Target, UniProt Q9ZU90: MKTELEEEEEEEWRSVHEVLLIVLPYLHSLFELLSMIRVSRSLRDAIRDETALWTKLVIEPPLSSRLTDDILSEFSSKSAGKLKTLILRQCLMVTNKGLRRVVDANPLITKIIVPGCSGLTPEGIMECVESLSKNNHKLETLHINGVNGFTKQHLSALYTYLSSEGTIDLEVCPKCDEVRMIPSCSRESCNQKQRKCRGCWLCIPRCAECAVCLVGSDTESQEAACGNDDVLCLECWLVLPKCRFCNKPYCTNHSSRRHEIAITDAASRPSFECEACYYRAGTNPYEVDYQI

Starting design, a 100-residue minibinder: TDQERINDYMQEANELQDEGNYELAVLMFFLAIFISREHNDKTMVAQIYNRLATLFSQMGNHELAIWWYRFALYVATELGDQETIQDVRDELERIKSQHE

Co-folded model of the target and the binder:
């Protein structure tokens, strides 16, 4: 017979389970799910039994930098062939073979979202999509920006494998006729009836931070520290942290290039020096080139 | 308000962590994360990631603690929050040296 103490323990366990049911639909990434498995046996068992969690595999930075083909196969095997959505963002170590292995083991995949996976090629993507098209299966979403070398012929062929409303995040740029990602622009005048700024990054000058176009006589650009002639709109320039010496900011994507300046004053916050100022000074005590 | 809900979940999570009820503490931290993400409050998200890292370190799971610190570092780097970046780097080095 259950005692009052055993009933109280069961009520506490059910309370944990009740909160878990509220949390589960909002879990974003595989790592969050795997972390909860390591908290307790009761969470592990509840998560293992929830089959809906295993139809989607999401791997994003910073975890994506550690993802190899073998690790990808290990994680995808947990879906037992029921995977429908595969999201790999900036997984530079994943190759055509790794992606193909996942696709072959998971014939129900309808969404492949692999932006910035530069270890993939157009041919590898074509093979994966062809493999999925067997048995009249139709892919619904294919996001492949950051995979180099797509041509108009590739894009046309890919659309034959998609459902009638399927989408690809690359298109033919109306300015240069190359297959590119066309960024959206949040500027009000561009979102209305006029599409003056419809074009790829090479054809339309844009803020490196927010992608708003910088065309027009009244639009001024601000220099970024990022190099490659990257520029910023004034609004982004004003809010981004600046190099102590040249007053130029990095965009968020290039923020890892900052050289931290040691705090020499208790009242000051840490600041940084950009790469250009760091190497232009010519007094770098830690010159890295002699180390290779 | 949603900010008050975040603060309540964080306070509850901290109290549960101090009591050793890591199951509910983790769940309360995730409730706070969900609200913070809906409001695009990346500063709060980085703070909660840091709290999750300390929770897993307290549990003795240093591998997970290191990864949650890396998530906090990733978000803090996007924000340009140099103080948080340095604090997280110091914690990462402390944990790694203890496992060397």
């Amino acid at each position: 017979m259950k005692t009052e103490l055993e009933e109280e323990e069961e009520e506490e366990w059910r309370s944990v389970h009740e909160v878990l049911l509220i949390v589960l639909p909002y879990l974003h990434s595989l790592f969050e799910l795997l972390s909860m498995i390591r908290v307790s046996r009761s969470l592990r068992d509840a998560i293992r039994d929830e089959t809906a969690l295993w139809t989607k595999l999401v791997i994003e930075p910073p975890l994506s930098s550690r993802l190899t083909d073998d690790i990808l196969s290990e994680f995808s095997s947990k879906s037992a062939g029921k995977l429908k959505t595969l999201i790999l963002r900036q997984c530079l170590m994943v190759t055509n073979k790794g992606l193909r292995r996942v696709v072959d083991a998971n014939p129900l995949i309808t969404k492949i979202i692999v932006p910035g996976c530069s270890g993939l090629t157009p041919e590898g993507i074509m093979e994966c999509v062809e493999s999925l098209s067997k048995n009249n299966h139709k892919l619904e979403t294919l996001h492949i920006n950051g995979v180099n070398g797509f041509t108009k012929q590739h894009l046309s062929a890919l659309y034959t494998y998609l459902s009638s409303e399927g989408t690809i995040d690359l298109e033919v740029c109306p300015k240069c006729d190359e297959v590119r990602m066309i960024p959206s622009c949040s500027r009000e005048s561009c979102n209305q009836k006029q599409r003056k700024c419809r074009g790829c990054w090479l054809c339309i000058p844009r803020c490196a931070e927010c992608a708003v176009c910088l065309v027009g006589s009244d639009t001024e650009s601000q220099e970024a520290a990022c190099g490659n002639d990257d520029v910023l709109c004034l609004e982004c320039w004003l809010v981004l942290p600046k190099c102590r010496f040249c007053n130029k900011p990095y965009c968020t994507n290039h923020s890892s290039r900052r050289h931290e300046i040691a705090i020499t004053d208790a009242a000051s916050r840490p600041s940084f020096e950009c790469e250009a100022c760091y190497y232009r000074a010519g007094t770098n005590p830690y010159e890295v080139d002699y180390q290779i | 308000t949603d900010q008050e809900r975040i603060n309540d979940y964080m306070q509850e999570a901290n109290e549960l962590q101090d009591e050793g009820n890591y199951e509910l503490a983790v769940l309360m931290f995730f409730l706070a994360i969900f609200i913070s993400r809906e409001h695009n409050d990346k500063t709060m998200v980085a703070q909660i990631y840091n709290r999750l890292a300390t929770l897993f370190s307290q549990m003795g799971n240093h591998e997970l603690a290191i990864w949650w610190y890396r998530f906090a570092l990733y978000v803090a780097t996007e924000l340009g929050d140099q103080e948080t970046i340095q604090d997280v780097r110091d914690e990462l080095e402390r944990i790694k040296s203890q496992h060397e």

The site is a largely hydrophobic, helical surface running from target Val16 to Ser40, with charges at Glu32 and Arg38. The binder's second helix lies across target Val16, Val19 and Val23, its third meets Val39, and its fourth covers Phe31 and Pro62. The fifth reaches a target loop at Pro270. All structures here are computed, and whether a mutation helps or hurts binding is a prediction that no measurement has confirmed.

The first variant combines binder mutations Met59Gln and Tyr74Asp, and predicted binding is essentially unchanged. In helix 3, Gln59 replaces methionine's packing against target Val39 with a hydrogen bond to that residue's backbone. In helix 4, Asp74 gives up the tyrosine's contact with target Pro61 and Pro62. The starting sequence remains the working design.

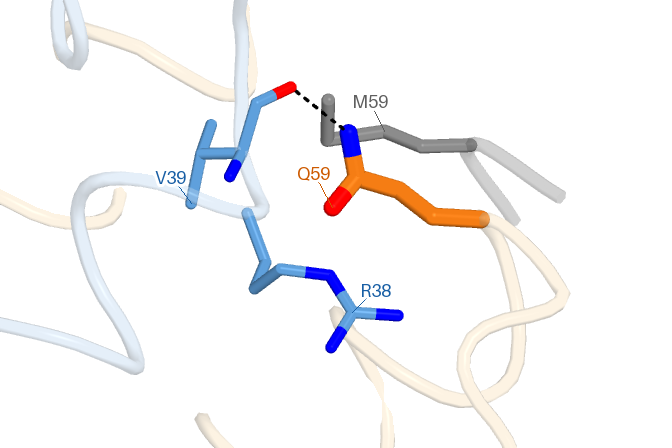
Met59Gln beside target Arg38 and Val39, with the old side chain in gray, the new one in orange and target residues in blue. These views use one predicted model apiece and draw its polar contacts as dashes; some don't hold up in repeat predictions, and the text doesn't count them.

Phe71Trp with Tyr74Asp is predicted to stabilize the complex. The larger ring at 71, in helix 4, keeps the same target partners, Phe31 and Pro62, while Asp74 again leaves the prolines. The binder shifts, and its Arg70 no longer sits near target Arg66. Relief of that repulsion may contribute, although neither mutation can be credited alone. Both enter the working design.

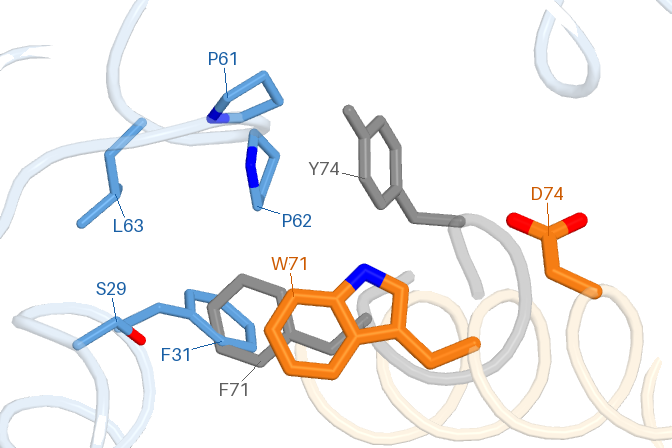
Phe71Trp and Tyr74Asp with target Phe31, Pro61, Pro62 and Leu63.

Phe56Met with the reversion Trp71Phe is predicted to impair binding severely. In the working design, Phe56 of helix 3 rests on target Ser35 and Val39, where a flexible methionine may be a poor substitute for a flat ring. The variant cannot be placed reliably on the target, so there are no new contacts to check this against. It is dropped.

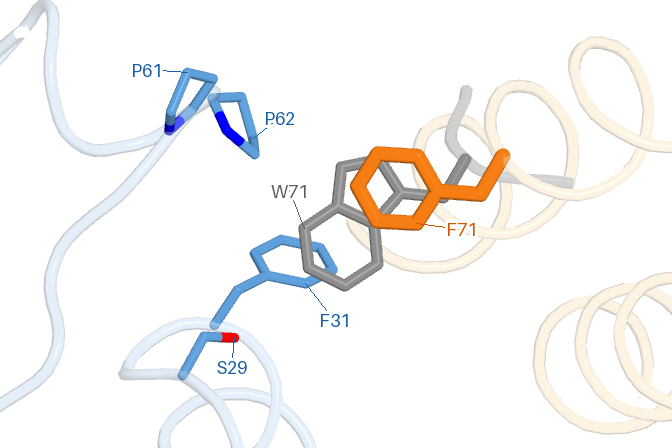
Trp71Phe near target Ser29, Phe31, Pro61 and Pro62.

When Trp71Phe is paired with Ile85Phe, the predicted effect is positive. Phe71 still meets target Phe31 and Pro62, and Phe85 in helix 5 reaches target Pro270, where isoleucine had no lasting contact. The binder also shifts, bringing its Thr77 against target Pro241 and Arg258. Aromatic rings pack well on proline, but the gain belongs to the pair, and both are kept. That Phe71 is tolerated here points to Phe56Met as the likelier cause of the previous loss.

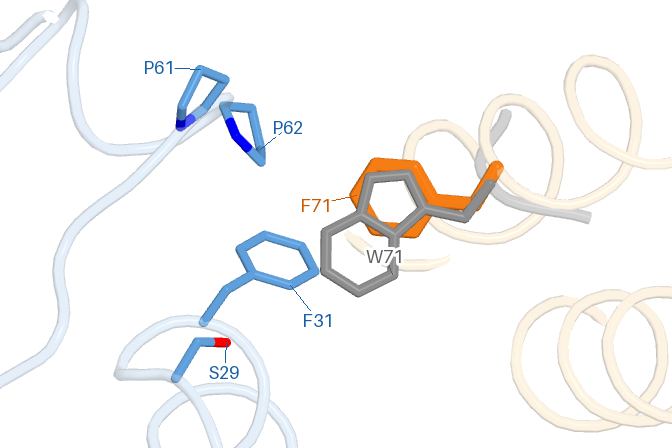
Trp71Phe shown against target Phe31 and Pro62, with Ser29 and Pro61.

Val26Leu with Phe85Ile is predicted to be strongly deleterious. In helix 2, Val26 touches target Val39, and the longer leucine reaches Met36 as well. Ile85 loses target Pro270, and binder Thr77 loses Pro241. Crowding around position 26, a looser hold on the target's loops, or both could be responsible. Neither mutation is kept.

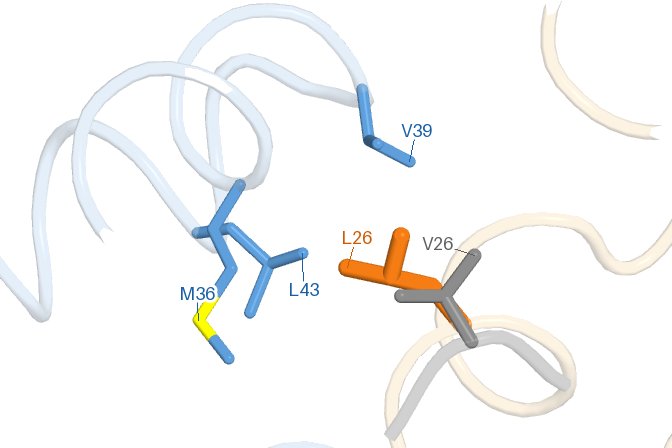
Val26Leu among target Met36, Val39 and Leu43.

Ile33Leu with Phe85Ile is predicted to be neutral. Position 33 in helix 2 goes from no stable contact to grazing target Glu32, while Ile85 leaves Pro270 and only brushes Glu260. Losing the ring at 85 is tolerable here, which suggests that Val26Leu drives the preceding drop. The working design stays as it is.

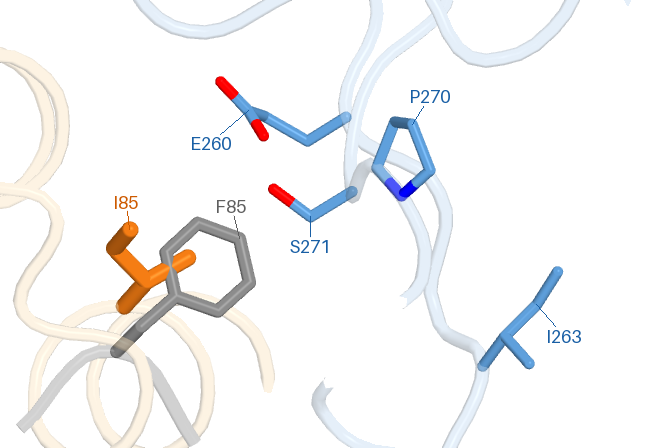
Phe85Ile beside target Glu260, Ile263, Pro270 and Ser271.

Asn61Asp alone leaves predicted binding unchanged. This residue, in the loop between binder helices 3 and 4, goes from a faint contact with target Arg38 to a salt bridge, and binder Glu63 pairs with the same arginine. The charges are complementary, but the cost of stripping water from them may cancel the benefit. The mutation is not carried forward.

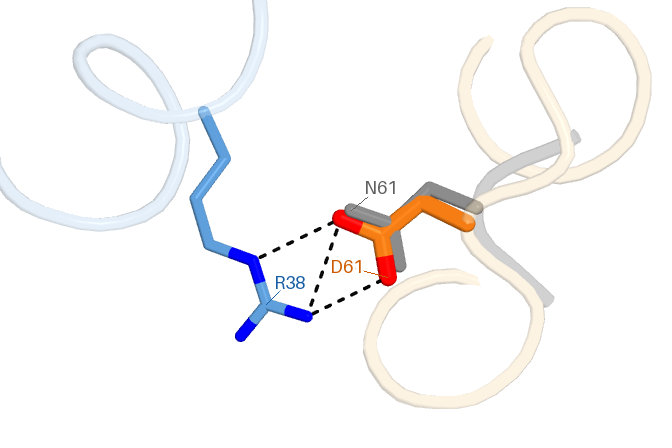
Asn61Asp next to target Arg38.

Gln82Phe with Phe85Ile has no appreciable predicted effect. In helix 5, Gln82 lies against target Ser268 and Arg269, whereas Phe82 settles on Pro270 as Ile85 nearly lets go of it. The binder shifts, and its Thr77 leaves target Pro241. One ring may simply stand in for the other. The working design is retained.

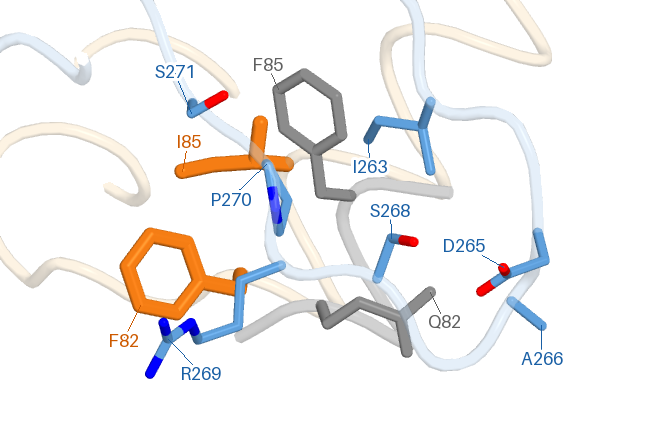
Gln82Phe and Phe85Ile along the target loop containing Ile263, Ser268, Arg269 and Pro270.

For Arg5Glu with Leu64Phe, predicted binding is about the same. Position 5 in helix 1 has no persistent target contact with either charge. Phe64 in helix 4 keeps leucine's contacts with target Phe31, Ser35 and Arg38 and adds Leu34, so there appears to be room for a ring without an evident reward. Neither mutation is adopted.

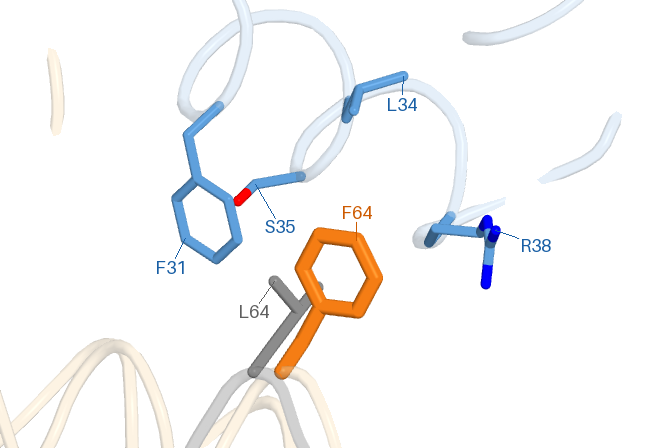
Leu64Phe with target Phe31, Leu34, Ser35 and Arg38.

Asn61Glu, Trp67Tyr and Phe71Leu together are predicted to improve binding slightly. Glu61 lies along target Arg38 and forms a salt bridge, where asparagine hardly made contact. In helix 4, Tyr67 preserves tryptophan's packing on target Phe31 and Pro62 and adds a hydrogen bond to Arg66. Leu71 holds target Phe31 but loses Pro62. The new polar contacts may outweigh that loss, though the individual effects cannot be separated. All three join the working design.

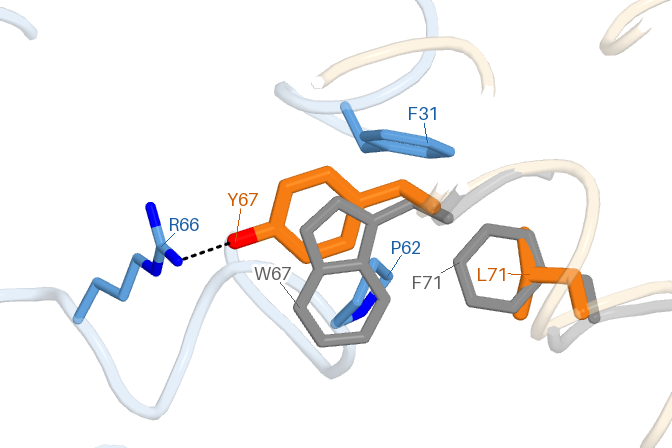
Trp67Tyr and Phe71Leu facing target Phe31, Pro62 and Arg66.

Phe85Ile on its own is predicted to be neutral. Phe85 now touches target Glu260 and Pro270, and isoleucine keeps only Glu260. As the binder shifts, its Arg5 gains a hydrogen bond to the backbone of target Glu6, and its Glu23 loses one to Ser40. The ring seems dispensable in this background, but with no gain from the swap, Phe85 stays.

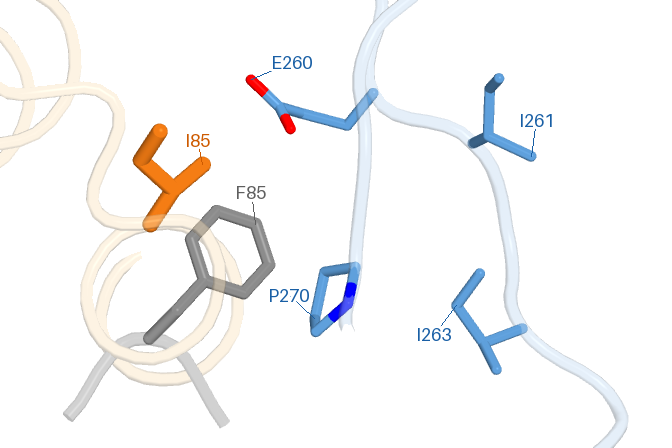
Phe85Ile near target Glu260, Ile261, Ile263 and Pro270.

Leu27Trp with Phe56Asn is predicted to destabilize the complex greatly. Leu27 of helix 2 nestles among target Val16, Val19, Leu20, Val23, Met36 and Leu43, where tryptophan may be too bulky. Asparagine at 56 replaces the ring covering target Ser35 and Val39 with a small polar group. No trustworthy bound arrangement emerges, so either explanation remains an inference. The variant is discarded.

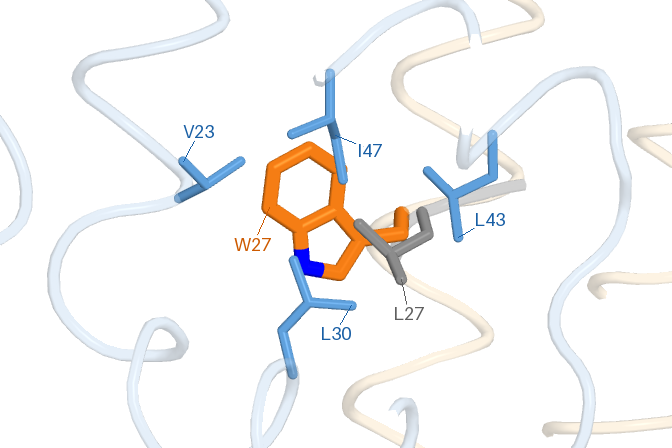
Leu27Trp with target Val23, Leu30, Leu43 and Ile47, the old binder overlaid on the new pose.

Ile33Leu, Met59Leu and Leu64Phe leave predicted binding unchanged. Position 33 stays clear of the target, Leu59 takes over methionine's contact with target Val39, and Phe64 again adds Leu34. These hydrophobic exchanges seem to preserve the existing fit, and none is kept.

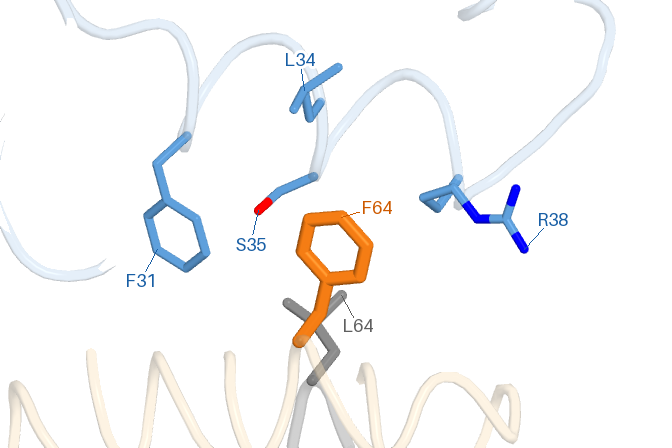
Leu64Phe amid target Phe31, Leu34, Ser35 and Arg38.

Met59Leu with Leu64Phe, leaving Ile33 in place, is predicted to be neutral. Leu59 still rests on target Val39, and Phe64 extends to Leu34 as before, so the choice of isoleucine or leucine at 33 appears to matter little. The working design stands.

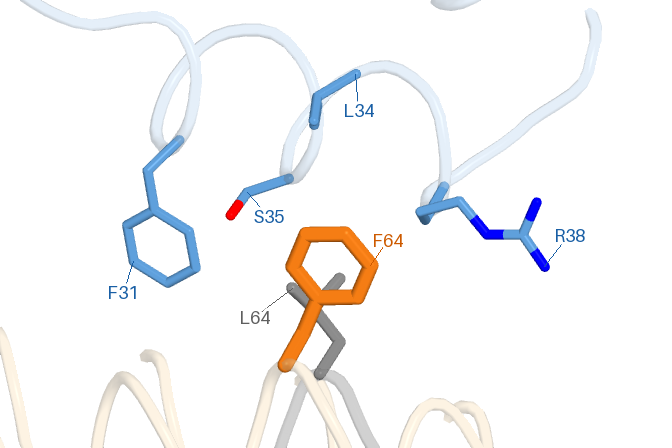
Leu64Phe and the neighboring target residues Phe31, Leu34, Ser35 and Arg38.

The best design overall carries Asn61Glu, Trp67Tyr, Phe71Leu, Tyr74Asp and Ile85Phe. Its predicted binding is greatly improved over the start, and its interface is modelled with moderate confidence.

Final design: TDQERINDYMQEANELQDEGNYELAVLMFFLAIFISREHNDKTMVAQIYNRLATLFSQMGEHELAIYWYRLALDVATELGDQETFQDVRDELERIKSQHE

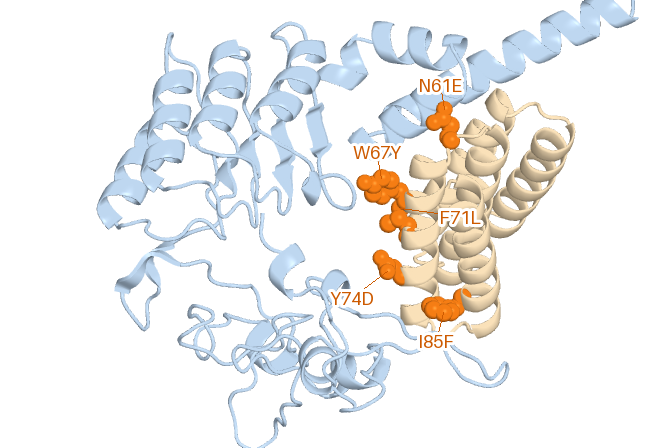
The final complex, with the target in pale blue, the binder in pale orange and side chains that differ from the start as orange spheres.

The predictions favor a binder that covers the target's helices with closely fitting hydrophobic side chains. In helix 2, binder Leu24, Val26, Leu27, Phe30 and Phe34 supply much of that surface, flanked by Glu23 bonding to target Ser40 and Arg37 pairing with target Glu32. Binder Phe56 covers target Ser35 and Val39. Around target Phe31, the favored arrangement has aromatics at binder positions 67 and 68, with leucine or a ring accepted at 64 and 71. Polar partners for target Arg38 and Arg66, here Glu61 and Tyr67, are part of a small predicted gain, though a salt bridge from Asp61 alone brings none. Asp74 and Phe85 each arrive in a beneficial pair, but isoleucine can serve at 85, and position 59 is permissive.

The changes to avoid are added bulk at binder positions 26 and 27 and loss of the ring at 56. Each appears only alongside another mutation, but every large predicted loss includes at least one of them.